The target is an AraC family transcriptional regulator from Comamonas kerstersii.

Target sequence: MEAIACFIQENLEQAEMPLPVPGDRQRLIEARALLEQNYGQEWSLQSLARAVGLNEKRLQQGFQALYGCSVHACLTRIRLNAAVAMLKRGTSVTETAACCGFANLSHFSRMFRGHTGITPKQCALGISPRIVQQDAPPFLL

Starting nanobody, numbered sequentially along the chain: QVQLVESGGALVQPGGSLRLSCAASGFAADAFSSRWYRQAPGKEREWVAGMFVPIGGTSYEDSVKGRFTISRDDARNTVYLQMNSLKPEDTAVYYCNVQGGDDYWGQGTQVTVSS

Here is the predicted structure of the unmutated complex.
């Protein structure tokens, strides 16, 4: 009886000292930070999953559960939100598209207008973009 | 055998700086993503900074961004965390992590920020 109580106490103490390895939530936080701080680089689902130690299915499912969007949709919103900030600071439309990872200016302009309701040029001239974050987590803003 | 050894943890005053080191042996650190985690007493281990391959990017948790810098010295097979403008809430055991086929951890180094 005393040996069983000691064993339970020792195992509880040992279990409390070795802390668990990070789960999927911490890896999803890493993945979002990677996209937010490196949005201008090329990304694939495979490369992001490998970078944070998840498989593609877990990464995509986790992004939907935690952030309310696919990896690709989240990256696109991150890029467009960064573009709004850059245009408001006076960065040119062409430079903004390139820095945000858009290879094609026509595609950038279409995506930007779909996101904000105005053209990149209008945003650069001080016209306020509409709020289009209803379907995204607030921290993506 | 694969080993990670952290060092550089100390007691510092608020506003101070430290550089943590994570010496790797048994593999090339530039072949795999490297990370720093930290754990305050009674809390879960949380991610702090990462340096990722093959993309080569770095990233930081919001509360340390602009204050902490992760880097790597390939010649010494060592990952660093430069910590500036330290605050009491940065007090924790800091762990190095390297991820390849297996997930490797060091034993941690204590950082205490206190006046």
């Amino acid at each position: 009886m005393e040996a069983i109580a000691c064993f339970i106490q020792e195992n509880l103490e040992q279990a409390e000292m070795p802390l668990p390895v990070p789960g999927d939530r911490q890896r999803l936080i890493e993945a979002r930070a990677l996209l937010e701080q490196n949005y201008g680089q090329e990304w694939s689902l495979q490369s992001l999953a490998r970078a944070v130690g998840l498989n593609e299915k877990r990464l995509q499912q986790g992004f939907q559960a935690l952030y309310g969007c696919s990896v690709h949709a989240c990256l696109t919103r991150i890029r467009l939100n960064a573009a709004v900030a850059m245009l408001k600071r006076g960065t040119s439309v062409t430079e903004t598209a390139a820095c945000c990872g858009f290879a094609n200016l026509s595609h950038f302009s279409r995506m930007f207008r779909g996101h904000t309701g105005i053209t990149p040029k209008q945003c650069a001239l001080g016209i306020s973009p509409r709020i289009v974050q209803q379907d995204a987590p607030p921290f993506l803003l | 055998q694969v080993q990670l050894v952290e060092s550089g943890g100390a007691l510092v005053q608020p506003g101070g700086s430290l550089r943590l080191s994570c010496a790797a042996s048994g593999f090339a650190a530039d072949a795999f993503s490297s990370r720093w985690y930290r754990q305050a007493p009674g809390k879960e281990r949380e991610w702090v900074a990462g340096m990722f391959v093959p993309i080569g990017g770095t990233s930081y948790e919001d509360s340390v961004k602009g204050r902490f810098t992760i880097s790597r010295d390939d010649a010494r097979n060592t990952v660093y965390l430069q910590m500036n403008s330290l605050k009491p809430e940065d007090t924790a055991v800091y762990y190095c992590n390297v991820q390849g086929g297996d997930d490797y951890w060091g034993q941690g180094t204590q950082v205490t920020v206190s006046s």

All structures and binding outcomes here come from computation, and none has been measured.

## Step 1: F52→Y

In the binder's CDR2, F52 rests against target L34 and A51. With F52→Y the nanobody is a better predicted binder, and it becomes the parent sequence.

Y52 keeps those contacts and also reaches target E30, with which it forms a hydrogen bond. Elsewhere, binder R45 meets target P20, while binder Q99 loses its hydrogen bond to target R27. The added hydroxyl probably helps by giving the glutamate a partner without sacrificing the ring's packing.

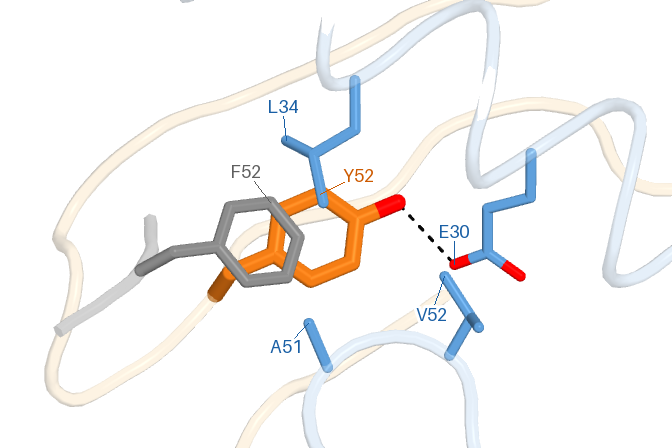
F52→Y, with the old side chain in gray, the new one in orange, and target E30, L34, A51 and V52 in blue. In every panel, a dashed line is a polar contact in that particular model; a bond that most other predictions lack is treated as absent in the text.

## Step 2: S59→D and Y104→W

Binder S59 in CDR2 lies against target A33 and L34, while Y104 in CDR3 has no consistent contact. The double mutant is a much poorer predicted binder and is dropped.

No reliable complex emerges. A carboxylate may be costly beside nonpolar helix residues, but the effect of the tryptophan cannot be separated from it.

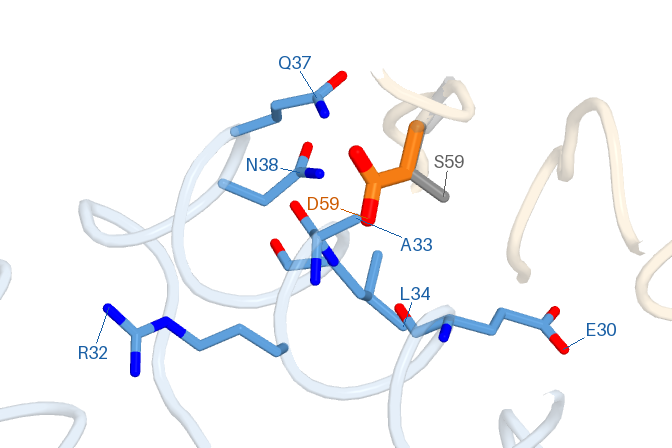
S59→D, overlaid on the parent pose near target A33, L34 and Q37.

## Step 3: G57→A and D103→Y

Binder G57 in CDR2 only grazes target N38 and Q41, and D103 in CDR3 forms a salt bridge with target R27. Together the mutations give a better predicted binder, and both carry forward.

The pose shifts. A57 sits against target N38 and W43, and Y103 lies along target R27 and hydrogen-bonds to it. Binder Y52 trades target E30 and L34 for W43, and binder W47 gains target I29. The new methyl group may fill a small gap, although either mutation could account for the gain.

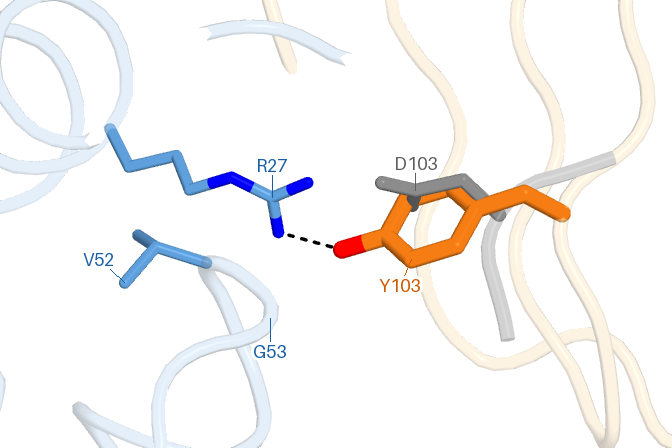
D103→Y beside target R27, V52 and G53.

## Step 4: Y52→L

Binder Y52 now contacts target W43 and A51. Leucine here makes a far poorer predicted binder, so the tyrosine stays.

The nanobody adopts a different pose, with L52 against target E30 and L34. Since this is the only mutation, it suggests that hydrophobicity is not enough and that the site favors the reach and flat face of an aromatic ring.

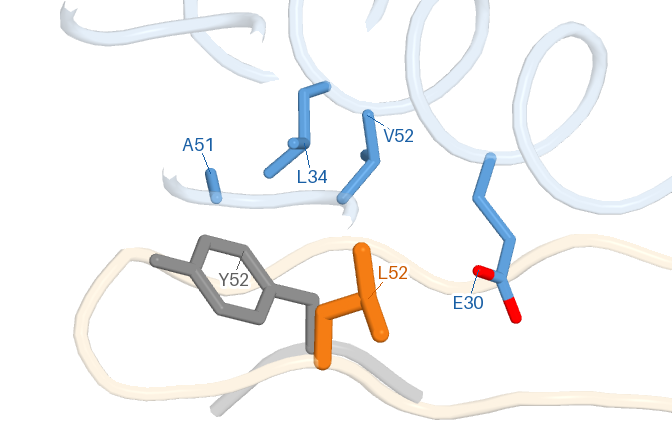
Y52→L near target E30, L34 and A51, with the parent overlaid on the new pose.

## Step 5: R35→Y and T58→S

Binder R35 in CDR1 lies against target E30, forms a salt bridge with it, and hydrogen-bonds to the backbone of target A51. T58 in CDR2 bonds through its own backbone to target N38. This variant is a much poorer predicted binder than the parent sequence, which is retained.

Its placement on the target is uncertain. A rigid, neutral ring may fit badly where the flexible arginine meets the glutamate, though S58 could also contribute.

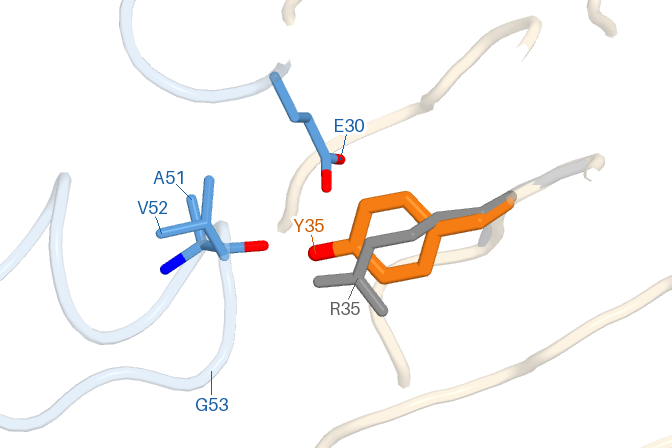
R35→Y, overlaid on the parent pose beside target E30, A51 and V52.

## Step 6: S33→R and R35→L

Binder S33 and R35, both in CDR1, hydrogen-bond to the backbone of target A51, and R35 also pairs with target E30. The result is a far poorer predicted binder, and neither mutation is kept.

There is no dependable pose to inspect. Leucine cannot offer the glutamate a side-chain hydrogen bond, and arginine may be too long for the space that serine occupies.

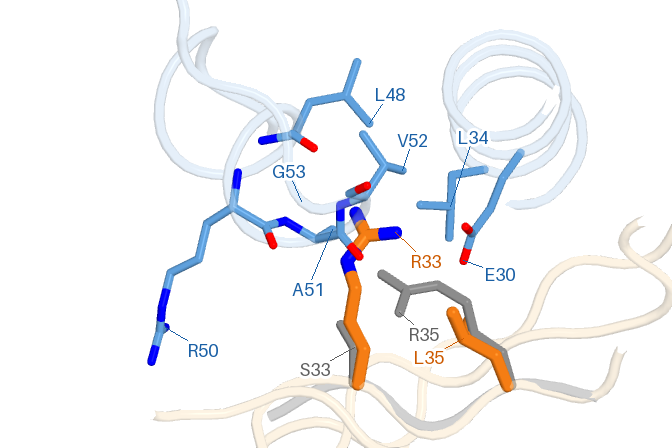
S33→R and R35→L, placed on the parent pose near target E30, R50 and A51.

## Step 7: F32→Y and A57→W

Binder F32 in CDR1 leans on target R50, and A57 touches target N38 and W43. Mutating both yields a much poorer predicted binder, leaving the parent sequence in place.

Y32 still meets target R50, and W57 spreads across target L34, N38, Q41 and W43. However, binder Y52 and I55 both lose target W43, and I55 also loses target Q41. The bulky indole appears to win its contacts by displacing its neighbors, although its effect is not isolated.

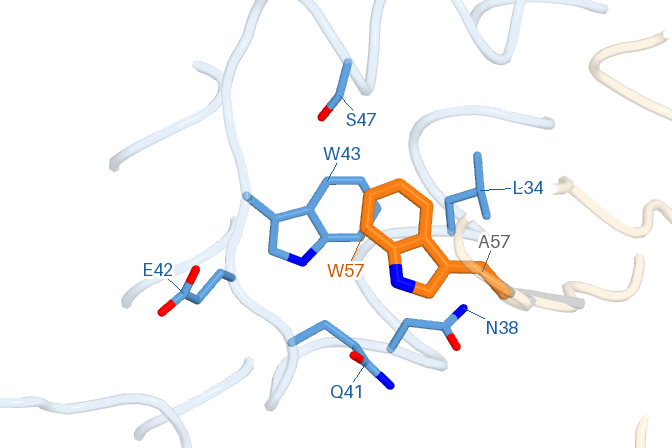
A57→W among target L34, N38, Q41 and W43.

## Step 8: R35→S and T58→R

Binder R35 links target E30 and the A51 backbone, while the backbone of binder T58 bonds to target N38. The variant is about as good a predicted binder as the parent sequence and is not adopted.

S35 hydrogen-bonds to target E30, as binder W47 now does, and R58 preserves the backbone bond. Binder S33 and Y52 add packing with target A51 and S47, respectively, and binder D62 is no longer near the like charge of target E36. The salt bridge thus seems replaceable when other donors satisfy the glutamate, though R58 may be offsetting a loss.

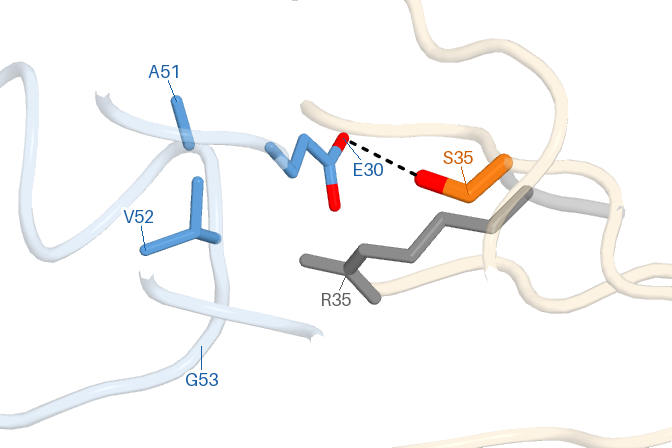
R35→S beside target E30, A51 and V52.

## Step 9: A57→E and T58→E

Binder A57 nestles against target N38 and W43, next to the backbone bond from T58 to target N38. With both glutamates, the nanobody is a far poorer predicted binder and is set aside.

The prediction does not settle on a binding mode. Adjacent negative charges are plausibly expensive to strip of water where CDR2 approaches the target so closely.

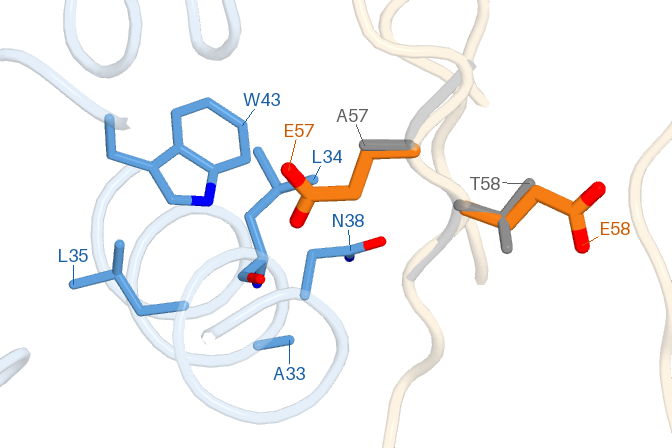
A57→E and T58→E, overlaid on the parent pose near target L34, N38 and W43.

## Step 10: Q99→S and Y103→D

In CDR3, binder Q99 only brushes target R50 through G53, while Y103 touches and hydrogen-bonds to target R27. This pair produces a better predicted binder, which becomes the parent sequence.

D103 restores the starting salt bridge to target R27, a residue that S99 scarcely reaches. Binder R35 now also sits near that arginine, so the aspartate may ease repulsion between them. Alternatively, the smaller serine may relieve crowding. The reversion hints that A57 matters in step 3, without proving it.

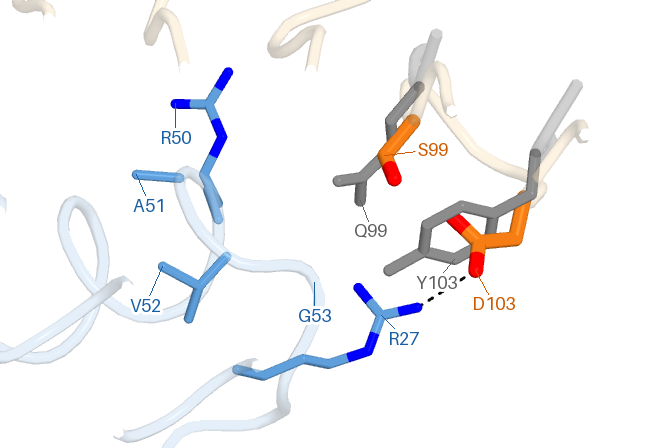
Y103→D and Q99→S with target R27 and R50 through G53.

## Step 11: Y52→L and I55→Y

Binder Y52 contacts target W43, R50 and A51, and its CDR2 neighbor I55 covers target Q41 and W43. A much poorer predicted binder results, and the parent sequence stands.

The new contacts cannot be assigned reliably. Losing the ring at position 52 could be sufficient, as in step 4, so little can be concluded about Y55.

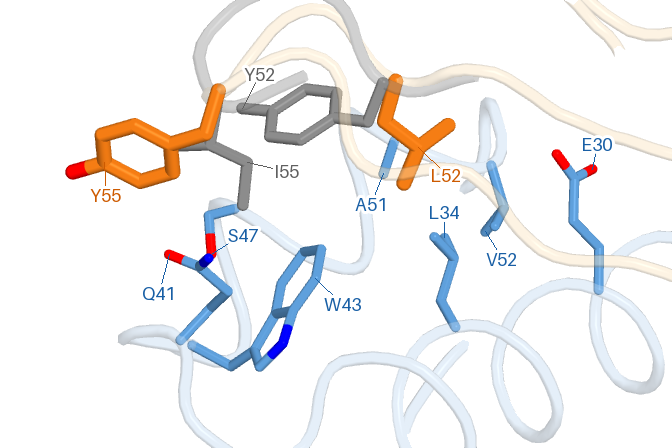
Y52→L and I55→Y, placed on the parent pose near target Q41, W43 and A51.

## Step 12: F32→E and G50→Y

Binder F32 rests on target R50, and binder G50 in CDR2 makes only glancing contact with target E30. The mutant is a far poorer predicted binder and is discarded.

E32 forms a salt bridge with target R50, while Y50 touches target L34 and bonds to the A51 backbone. Binder Y37 and S59 gain contacts too, but binder W47 loses its backbone bond to target Q26. These changes do not readily explain so large a drop. A ring in place of glycine may disturb how the framework sits.

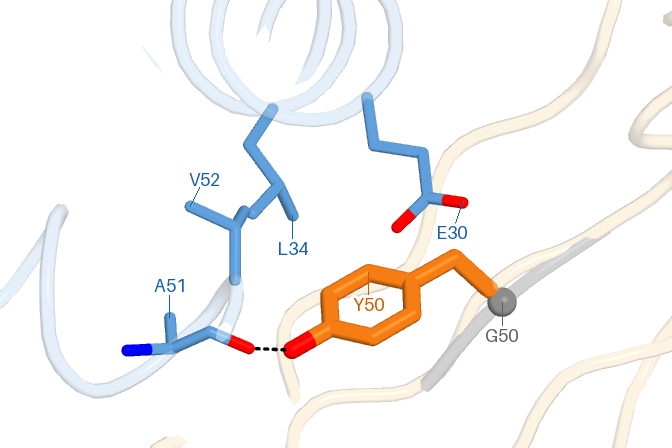
G50→Y near target E30, L34 and A51, with the parent overlaid on the new pose.

## Step 13: R35→Q and I55→Y

Binder R35 engages target E30 and the A51 backbone while lying near the like charge of target R27. Binder I55 sits against target Q41 and W43. Replacing both makes a much poorer predicted binder, so nothing carries forward.

No trustworthy pose is found. Any relief of repulsion is apparently outweighed, perhaps by weaker pairing with the glutamate or by excess bulk at position 55.

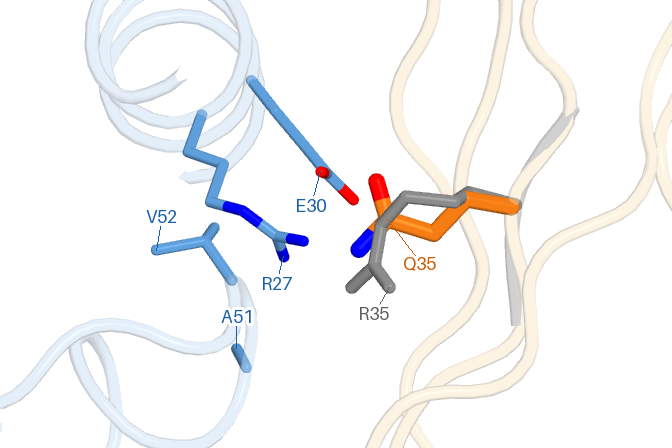
R35→Q, overlaid on the parent pose beside target R27, E30 and A51.

## Step 14: G50→A and I55→S

Binder G50 skims target E30, and I55 supplies a nonpolar surface to target Q41 and W43. The variant is a far poorer predicted binder and is not kept.

A50 remains marginal, and S55 has no stable partner. As the pose shifts, binder Y52 returns to target E30 and L34, binder F32 leaves target R50, and binder S33 loses its bond to target A51. The isoleucine may help hold the loops in position, though the added methyl at position 50 could also move them.

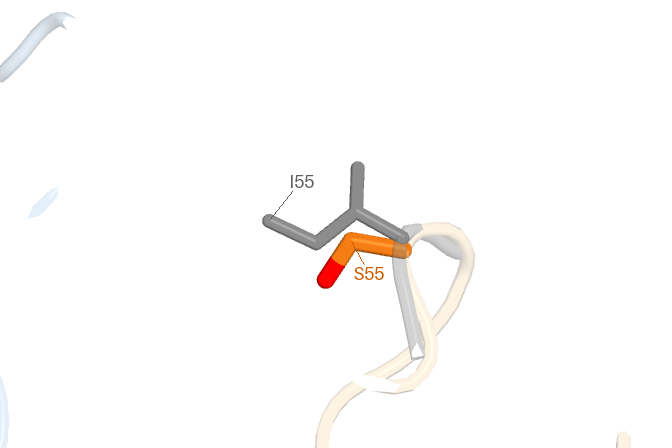
I55→S, with the parent overlaid on the new pose and no target residue near enough to draw.

## Step 15: I55→T and T58→P

Binder I55 touches target Q41 and W43, and T58 makes its backbone bond to target N38. Against the parent sequence, which stays, this is a much poorer predicted binder.

T55 hydrogen-bonds to target Q41, P58 keeps the backbone bond, and binder R35 and Y37 gain hydrogen bonds. Yet binder Y52 and A57 come away from target W43, and binder F32 from target R50. The polar gains seem not to repay the lost packing, whether the smaller threonine or the rigid proline is responsible.

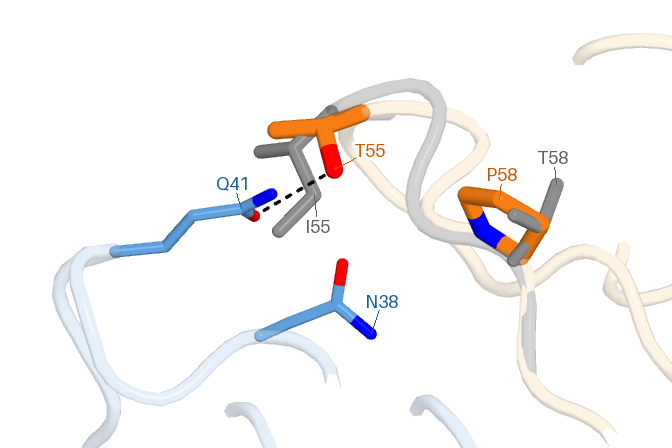
T58→P and I55→T near target N38 and Q41, with the parent overlaid on the new pose.

## Step 16: F32→Y and Y52→I

Binder F32 and Y52 share target R50, and Y52 also meets target W43 and A51. The two mutations give a far poorer predicted binder and are dropped.

Y32 makes no lasting contact, and I52 lies against target L34 and A51. Binder S33, I55 and A57 lose their links to target A51, Q41 and W43, respectively. This again fits a preference for a ring at position 52, although Y32 may share the cost.

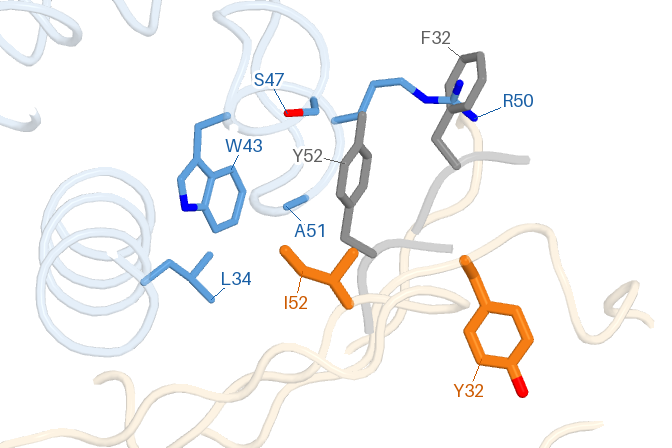
Y52→I and F32→Y with target L34, W43, R50 and A51.

## The resulting sequence

The best design is the parent sequence from step 10, carrying F52→Y, G57→A and Q99→S. It is a far better predicted binder than the starting nanobody, and its interface is modelled with confidence.

Final sequence: QVQLVESGGALVQPGGSLRLSCAASGFAADAFSSRWYRQAPGKEREWVAGMYVPIGATSYEDSVKGRFTISRDDARNTVYLQMNSLKPEDTAVYYCNVSGGDDYWGQGTQVTVSS

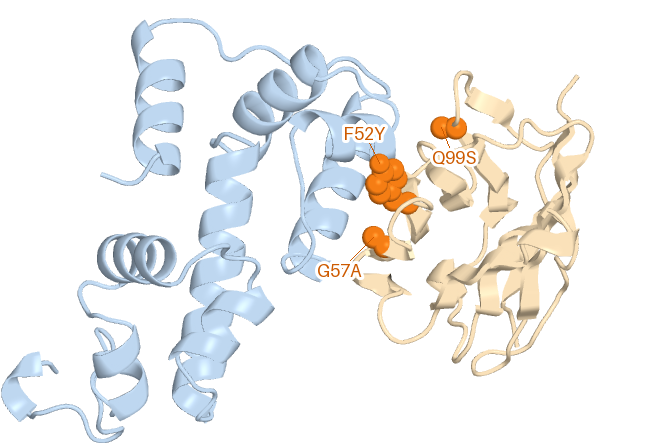
The whole final complex, with the target in pale blue, the binder in pale orange, and side chains that differ from the start as orange spheres.

## What the predictions favor

The predictions favor a close fit of CDR2 around target W43. That means an aromatic residue at binder position 52, preferably tyrosine, with nonpolar isoleucine at 55 and small alanine at 57. Only position 52 is tested by single mutations, so the other preferences are less certain.

Along the target's helices, the favored design pairs binder D103 with target R27 and binder R35 with target E30. Serine is tolerated at position 35 alongside R58, whereas variants with tyrosine, leucine or glutamine there fare much worse. Binder F32 offers a ring to target R50, and S33 a small hydrogen-bond donor to target A51. Framework W47 covers target I29, E30 and A33, and the backbones of binder W47, T58 and Y60 bond to target Q26, N38 and Q37, respectively.

The predictions disfavor aliphatic residues at binder position 52. On the evidence of paired mutations, they also disfavor acidic residues at 57 to 59, a bulky ring at 55 or 57, small polar residues at 55, and enlarging G50. Extra hydrogen bonds or a larger side chain are not expected to improve binding when they cost the existing packing around target W43.